Designing a minibinder against a PaaI family thioesterase

A leucine on the target's first helix, ringed by binder side chains, is the landmark of this site. The target is a PaaI family thioesterase from Bacillaceae, possibly one domain of a longer protein, and the binder is an 80-residue minibinder. Every structure and outcome here is a computed view of the interface, with no laboratory measurement behind it.

Target sequence: MDHEAVIEQVLSSLKKAELAPEKAFLFHFFNFKFSYDDENKQCMIECPVTEIMFNPLGTVHGGILTYLADTAIAHLNHRFKGELYVSLELKTSYLKAVTSGKLMAKARYTQEGNNVIFGECVIENENGELISTTSGTFYRTKKR

Starting binder: QKFFSEDSEALLEIVRDLLRRIFEAFDDDGAGIFAGIMEVVDAYYVVKRAIDENGSPLSDVESFLEDEVDAFLAARSSRR

Predicted complex (target, then binder):
């Protein structure tokens, strides 16, 4: 990987996180692009595949896929519930290795309770092939 | 609205130098490099908070970054 390019991406991402209200270094570092389908209550995240994401086998690390899915469901909750939720449980099935292109995450609810949310996220590549599936349980923060 | 201060710009130059040390230490180990990046970023936020919230001058807190990176690199070496 190009060391100076990655260093500049770190510095740029620290600046962006400071100047933007998100304040989330990793969203900038991975170049997450968020979008929402309000009619169907969905959150989508697109991010490019980069070598910094790779496990030793040269494919996107499963931890990155789970992080992306968790982030998509968390933003689904923020958008449609207006609150922060904490993850209680995440289960990810890894279905296809990814080495290039883009990751396309789409999160939706499977069950919406007052304090407990059941959500899921699928991640596809840019060809629409399924990369991973995540299901999760989330709990409302006590500040509400 | 928040702007990036002179101390914050100087802090980023320190971060740049520390990141070069991370790349030198891990060569082509992508997972090790990412762990090192996150160590530097976490230390950056501790120092940034001390500057922004507590009014600490950069000269009082910059050694924390170097000490954290030194400790991280030393711990990785001792596992070999």
């Amino acid at each position: 990987m190009d060391h100076e390019a990655v260093i500049e991406q770190v510095l740029s991402s620290l600046k962006k996180a400071e100047l933007a209200p998100e304040k989330a270094f990793l969203f900038h570092f991975f170049n997450f692009k968020f979008s929402y389908d309000d009619e169907n209550k969905q959150c989508m995240i697109e991010c490019p595949v980069t070598e910094i994401m790779f496990n030793p086998l040269g494919t996107v690390h499963g931890g990155i896929l789970t992080y992306l899915a968790d982030t998509a469901i968390a933003h689904l909750n923020h958008r449609f519930k207006g609150e922060l939720y904490v993850s209680l449980e995440l289960k990810t099935s890894y279905l296809k290795a990814v080495t290039s292109g883009k990751l396309m995450a789409k999160a939706r609810y499977t069950q919406e309770g007052n304090n407990v949310i059941f959500g899921e996220c699928v991640i596809e590549n840019e060809n629409g092939e399924l990369i991973s599936t995540t299901s999760g349980t989330f709990y409302r923060t006590k500040k509400r | 609205q928040k702007f990036f201060s002179e101390d914050s710009e100087a802090l980023l130059e320190i971060v740049r130098d520390l990141l070069r040390r991370i790349f030198e230490a891990f060569d082509d180990d992508g997972a090790g490099i990412f762990a090192g990046i996150m160590e530097v970023v976490d230390a950056y936020y501790v120092v940034k908070r001390a500057i922004d919230e507590n009014g600490s001058p950069l000269s009082d807190v910059e050694s924390f970054l170097e000490d954290e990176v030194d400790a991280f690199l030393a711990a990785r070496s001792s596992r070999r």

That leucine is target Leu14, touched by binder Leu12, Val41, Tyr44 and Tyr45. The binder's first helix lies along the target's first helix, while its second also reaches target Phe25, Leu26, Phe29, Phe30 and Ile52. Each variant makes replacements in the best binder so far, called the reference, and is compared with it.

1. L12I/V41F alters binder Leu12, which touches target Leu11, Leu14 and Lys15, and binder Val41, which touches target Leu14 and Phe25. The variant is predicted to perform far worse than the reference. Ile12 loses target Leu14, while Phe41 keeps the valine's partners. The branched isoleucine or the bulky ring may fit poorly, but their effects cannot be separated.

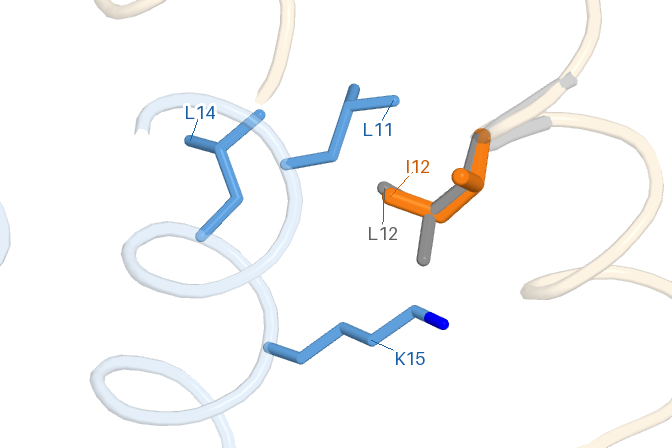
L12I beside target Leu11, Leu14 and Lys15, with the old side chain gray, the new one orange and target residues blue. Dashes in these pictures mark polar contacts in a single prediction; the discussion ignores those that don't recur across predictions.

2. F34Q replaces a second-helix ring that rests against target Leu26, Phe29, Phe30 and Ile52. The predicted binding outcome is a loss. Gln34 keeps target Ile52 and hydrogen bonds to the backbone of target Ile52 and Phe54, but leaves the other partners. Binder Ile37 and Val41 also lose contacts. The new hydrogen bonds probably cannot repay the lost hydrophobic burial.

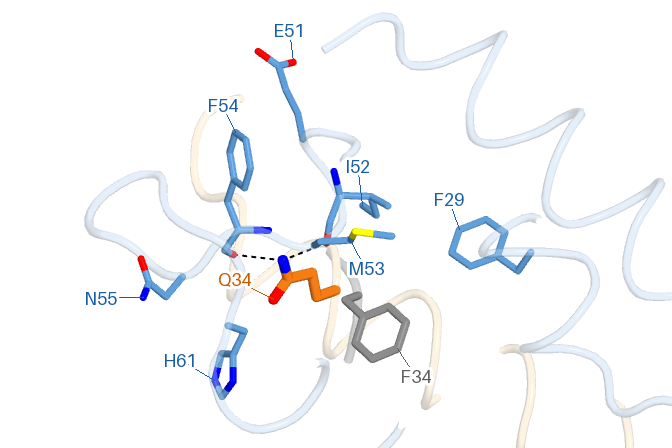
F34Q among target residues including Phe29, Ile52 and Phe54.

3. L19Y changes binder Leu19, which lies against target Ile7 and Val10. In this variant, the modelled interaction is weakened. Tyr19 keeps both partners, while contacts shift elsewhere: binder Phe23 leaves target Met1, and binder Ile33 and Ile37 gain contacts. A rigid ring may be awkward in a space that suits leucine.

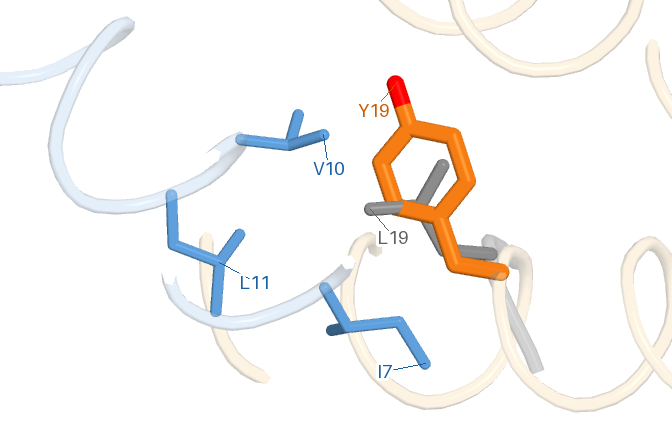
L19Y with target Ile7, Val10 and Leu11.

4. S8T/A31E changes binder Ser8 and Ala31, neither in steady contact with the target. Following these replacements, the complex shows improved predicted binding, and the variant becomes the reference. Thr8 remains uninvolved, but Glu31 reaches target Pro56 and His61 and hydrogen bonds to the histidine. Extending the interface to these loop residues is the likely benefit, although Glu31 is not tested alone.

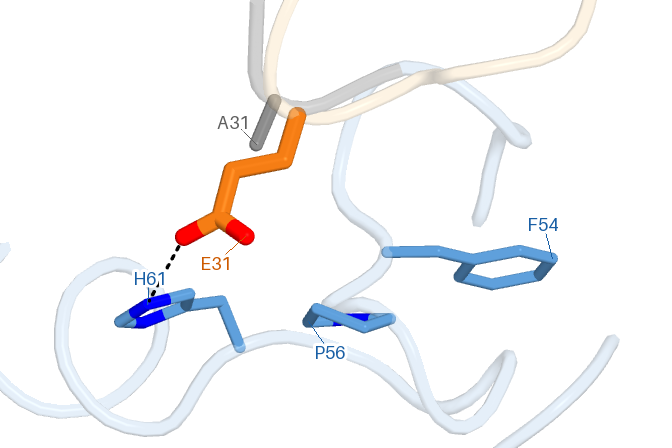
A31E with target Phe54, Pro56 and His61.

5. Q1S changes the binder's first residue, a loop glutamine with no lasting target contact. The result is expected to bind about as tightly as the reference, which stays in place. Ser1 has no partner either, so the interface presumably has little to gain or lose.

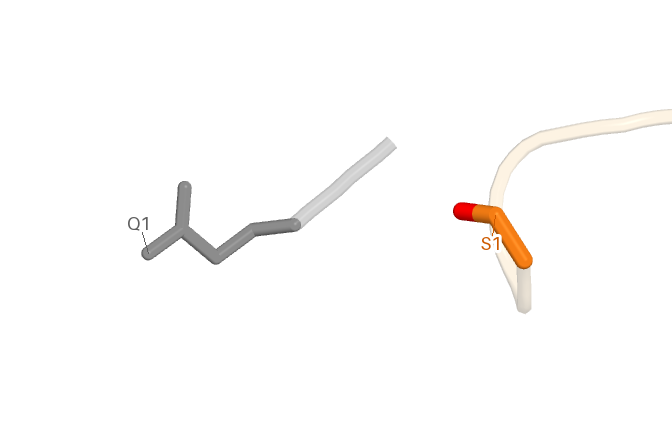
Q1S, with the old binder laid onto the new pose and no target residue near enough to draw.

6. R16T replaces binder Arg16, which forms a salt bridge with target Glu8 and leans on target Leu11. The variant is predicted to perform on par with the reference and is not kept. Thr16 only grazes target Ile7 and Leu11. The lost bridge apparently contributes little, as is common for ion pairs that compete with water.

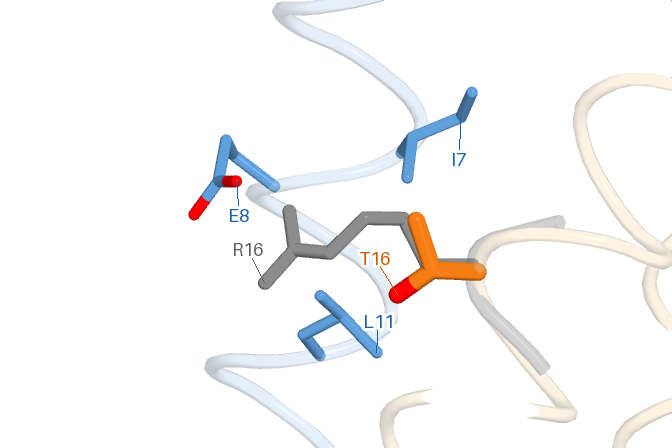
R16T with target Ile7, Glu8 and Leu11.

7. K2Q/K48E changes binder Lys2, which has no steady partner, and binder Lys48, which forms a salt bridge with target Glu18. The computed binding outcome is a wash, so the reference stands. Gln2 stays free, and Glu48 touches target Glu18 despite their like charges. Solvent may screen the repulsion at this end of the site.

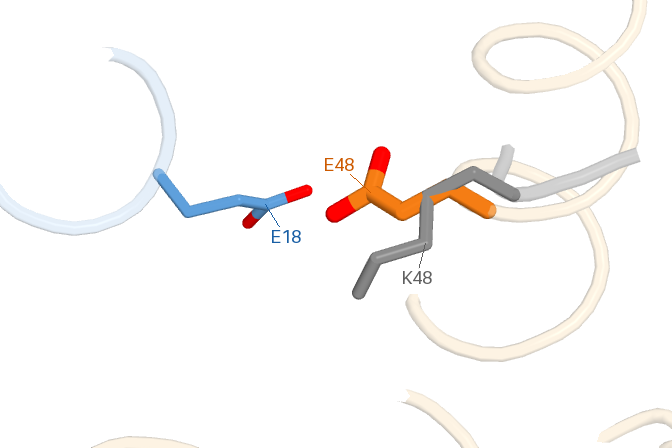
K48E beside target Glu18.

8. I37K/R49K replaces binder Ile37, seated against target Val10 and Ile52, and binder Arg49, which has no regular contact. The predicted interaction is greatly weakened. The binder cannot be placed reliably, so no new contacts can be read. Forcing a charge between hydrophobic residues at position 37 seems a likelier cause than the conservative replacement at 49.

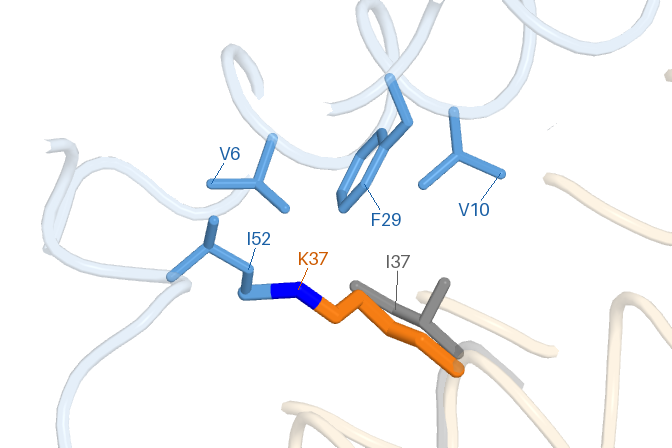
I37K with target Val6, Val10, Phe29 and Ile52.

9. E24A shortens binder Glu24, a first-helix residue without a steady target partner. The complex shows essentially unchanged predicted binding, and the reference is retained. Ala24 also stays clear of the target, which probably explains why removing the charge matters so little.

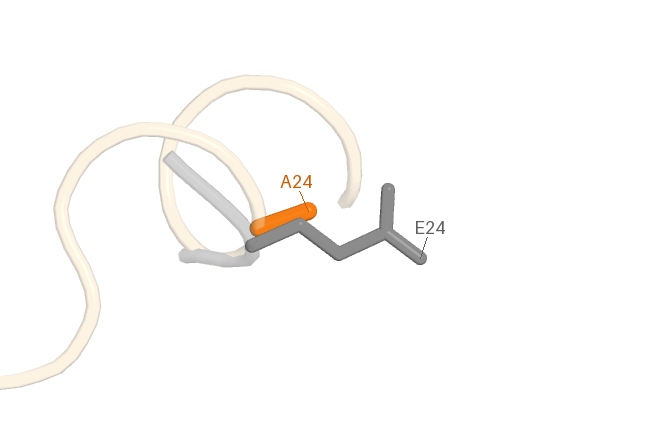
E24A, with no target residue close enough to be drawn.

10. R16K again replaces the binder arginine that meets target Glu8 and Leu11. This variant is expected to bind as tightly as the reference and is set aside. Lys16 preserves both the salt bridge and the leucine contact, as suits another long, positive side chain.

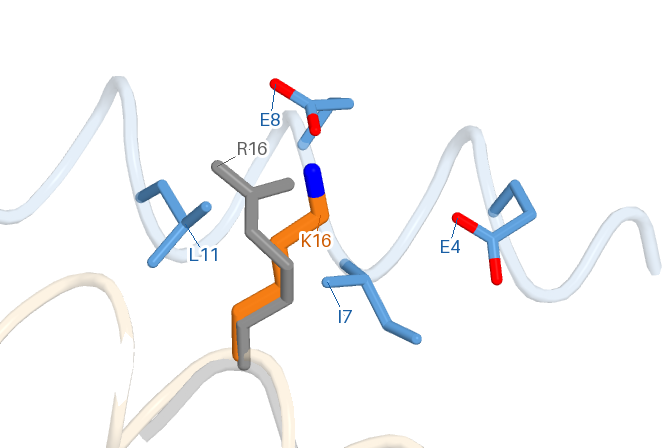
R16K with target Glu4, Ile7, Glu8 and Leu11.

11. R16A/I33W removes that same arginine and enlarges binder Ile33, which touches target Ile52. The variant is predicted to perform worse than the reference. Ala16 just brushes target Ile7 and Leu11, while Trp33 adds target Met1 and His3. Binder Phe23 loses target Met1, and binder Met38 loses target Leu26. Since threonine is tolerated at 16, crowding by tryptophan is the likelier cause, though unproven.

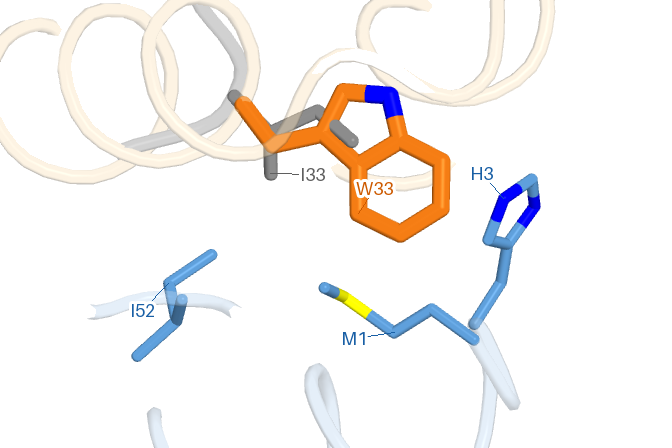
I33W with target Met1, His3 and Ile52.

12. L19F puts phenylalanine in place of the binder leucine that meets target Ile7 and Val10. The predicted binding outcome is a large loss. Phe19 retains both partners, but binder Val15 loses target Leu11 and binder Phe23 loses target Met1. This ring has no hydroxyl, so bulk or shape is the probable fault it shares with tyrosine.

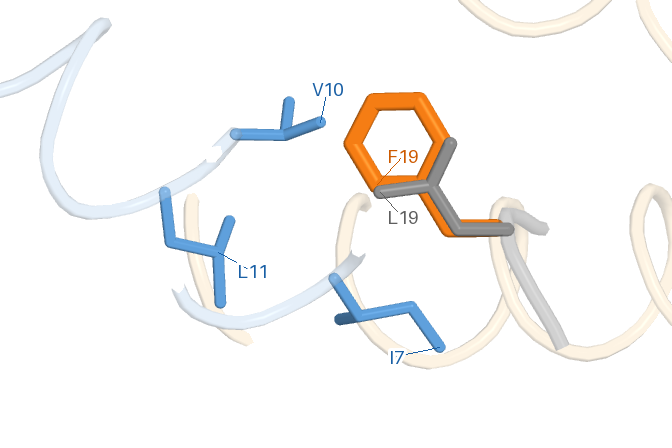
L19F with target Ile7, Val10 and Leu11.

13. L19Y returns, now on the reference carrying S8T/A31E, where binder Leu19 still contacts target Ile7 and Val10. The modelled interaction is severely weakened. Tyr19 again keeps those partners as binder Phe23 leaves target Met1. The direction agrees with a poor fit for rings, but the contacts do not explain why the penalty is larger this time.

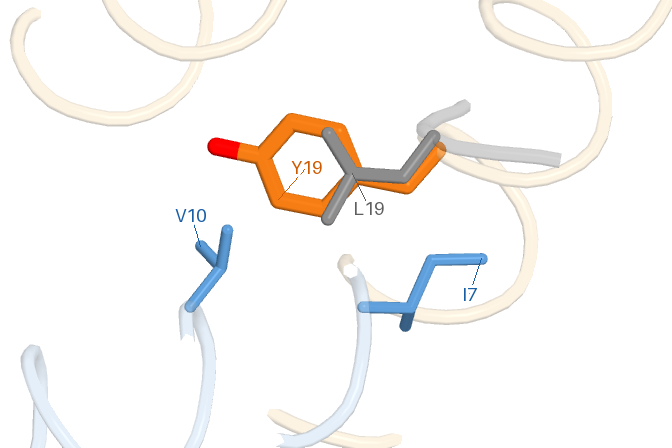
L19Y with target Ile7 and Val10.

14. V41S/Y45D replaces binder Val41, against target Leu14 and Phe25, and binder Tyr45, also against target Leu14. The complex shows sharply impaired predicted binding. No dependable arrangement of the chains emerges. Together, a small polar residue and an acid probably strip target Leu14 of much of its hydrophobic cover.

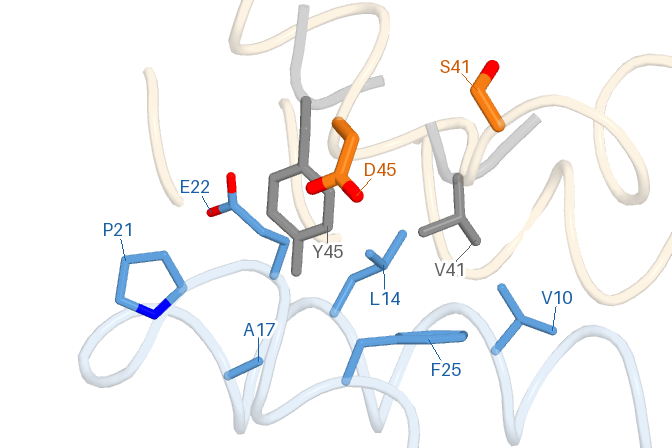
V41S/Y45D laid onto the earlier design's pose, near target residues including Leu14, Ala17 and Phe25.

15. R16Y/R49F puts rings in place of binder Arg16, the partner of target Glu8 and Leu11, and the unengaged binder Arg49. The result is expected to bind about as tightly as the reference and is not adopted. Tyr16 lies against target Glu4, Ile7 and Leu11 and hydrogen bonds to that glutamate, while Phe49 finds no partner. Position 16 appears open enough to accept quite different side chains.

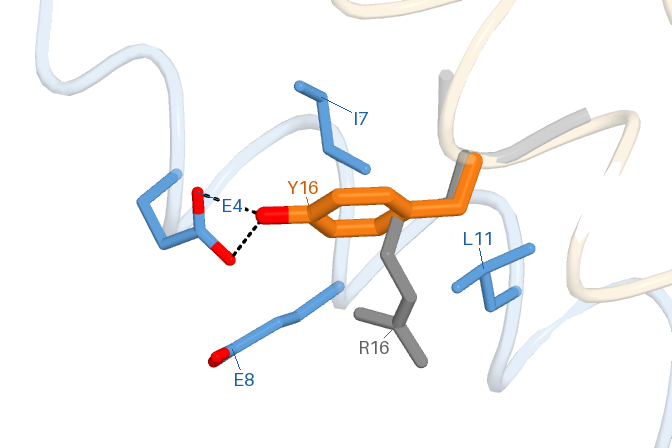
R16Y with target Glu4, Ile7, Glu8 and Leu11.

16. L12K/I37R replaces binder Leu12, against target Leu11, Leu14 and Lys15, and binder Ile37, against target Val10 and Ile52. The variant is predicted to perform far worse than the reference, and its placement is too uncertain to assign contacts. Both replacements bring positive charge into largely hydrophobic surroundings, so either could be responsible.

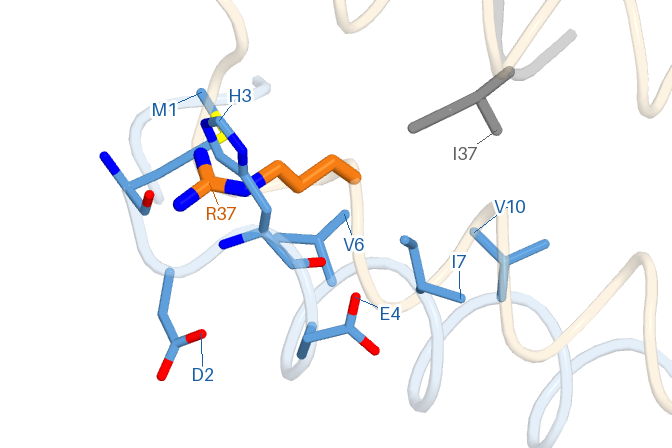
I37R laid onto the earlier design's pose, near target residues including Val6, Ile7 and Val10.

17. E31R/I37K reverses the charge of binder Glu31, which meets target Pro56 and His61, and replaces binder Ile37 between target Val10 and Ile52. The computed binding outcome is a heavy loss, with no trustworthy docking. Every variant with a positive charge at 37 fares this way, which implicates that position, though each carries a second replacement. The effect of Arg31 remains unknown.

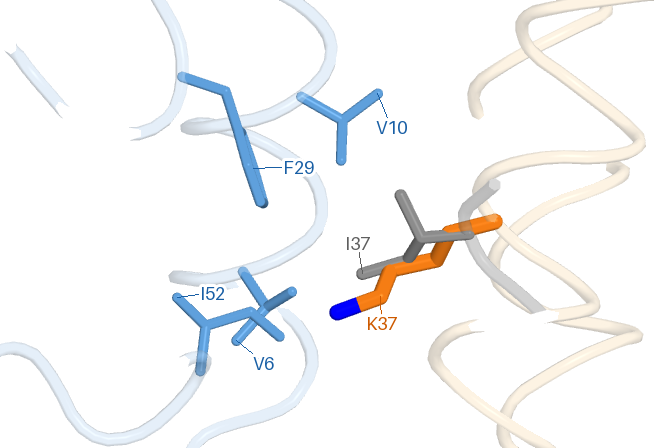
I37K with target Val6, Val10, Phe29 and Ile52.

18. I33Q/M38L changes binder Ile33, which touches target Ile52, and binder Met38, which touches target Phe25 and Leu26. The predicted interaction is strengthened, and this variant becomes the reference. Gln33 only skims target Met1, His3 and Ile52, and Leu38 lightly meets target Leu26. Binder Lys2 gains target Leu19, while binder Phe23 loses target Met1. These contacts do not explain the gain, and neither replacement can be credited alone.

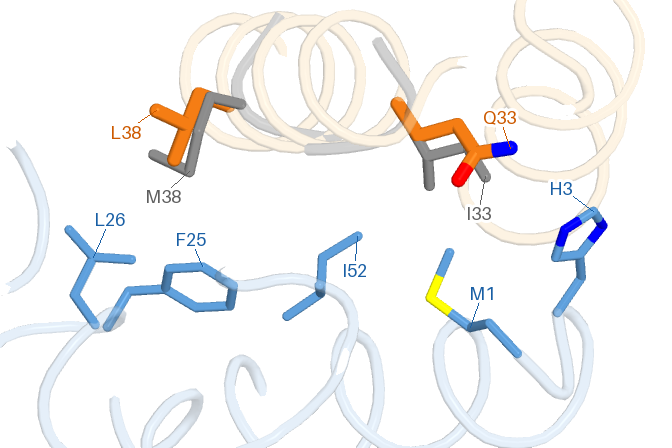
I33Q/M38L with target Met1, His3, Phe25, Leu26 and Ile52.

19. G30V adds a side chain at binder Gly30, which makes only glancing contact with target Ile52. The complex shows improved predicted binding, and the replacement is kept. Val30 now sits against that isoleucine, probably filling a small hydrophobic gap that glycine leaves open.

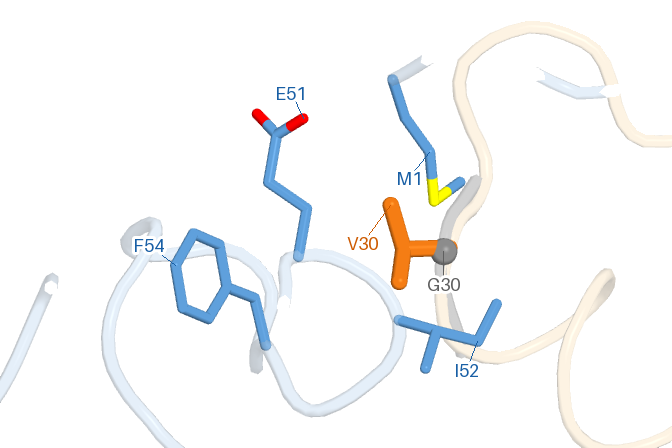
G30V with target Met1, Glu51, Ile52 and Phe54.

The best design overall carries S8T/G30V/A31E/I33Q/M38L. Its interface is modelled with confidence, and it is predicted to bind far better than the starting binder.

Final binder: QKFFSEDTEALLEIVRDLLRRIFEAFDDDVEGQFAGILEVVDAYYVVKRAIDENGSPLSDVESFLEDEVDAFLAARSSRR

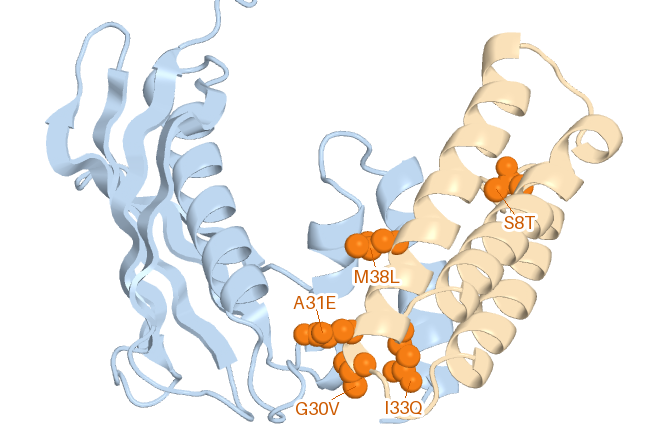
The whole final complex, with the target pale blue, the binder pale orange and side chains that differ from the start as orange spheres.

The predictions favor a closely fitted hydrophobic core. On the binder, that means leucine at 19 against target Ile7 and Val10, phenylalanine at 34 against target Leu26, Phe29, Phe30 and Ile52, and valine at 30 beside target Ile52. Evidence from paired replacements also supports keeping binder Ile37 between target Val10 and Ile52, and binder Leu12, Val41 and Tyr45 around target Leu14. Binder Glu31, reaching target His61, and the Gln33 and Leu38 pair are favored too, although none is tested singly.

The predictions are permissive at binder positions 16 and 48, whose salt bridges appear dispensable, and at 1, 2, 24 and 49. They disfavor rings at 19, glutamine at 34 and, with less certainty about the individual cause, bulky aromatics at 33 or 41, positive charge at 37 and polar replacements around target Leu14.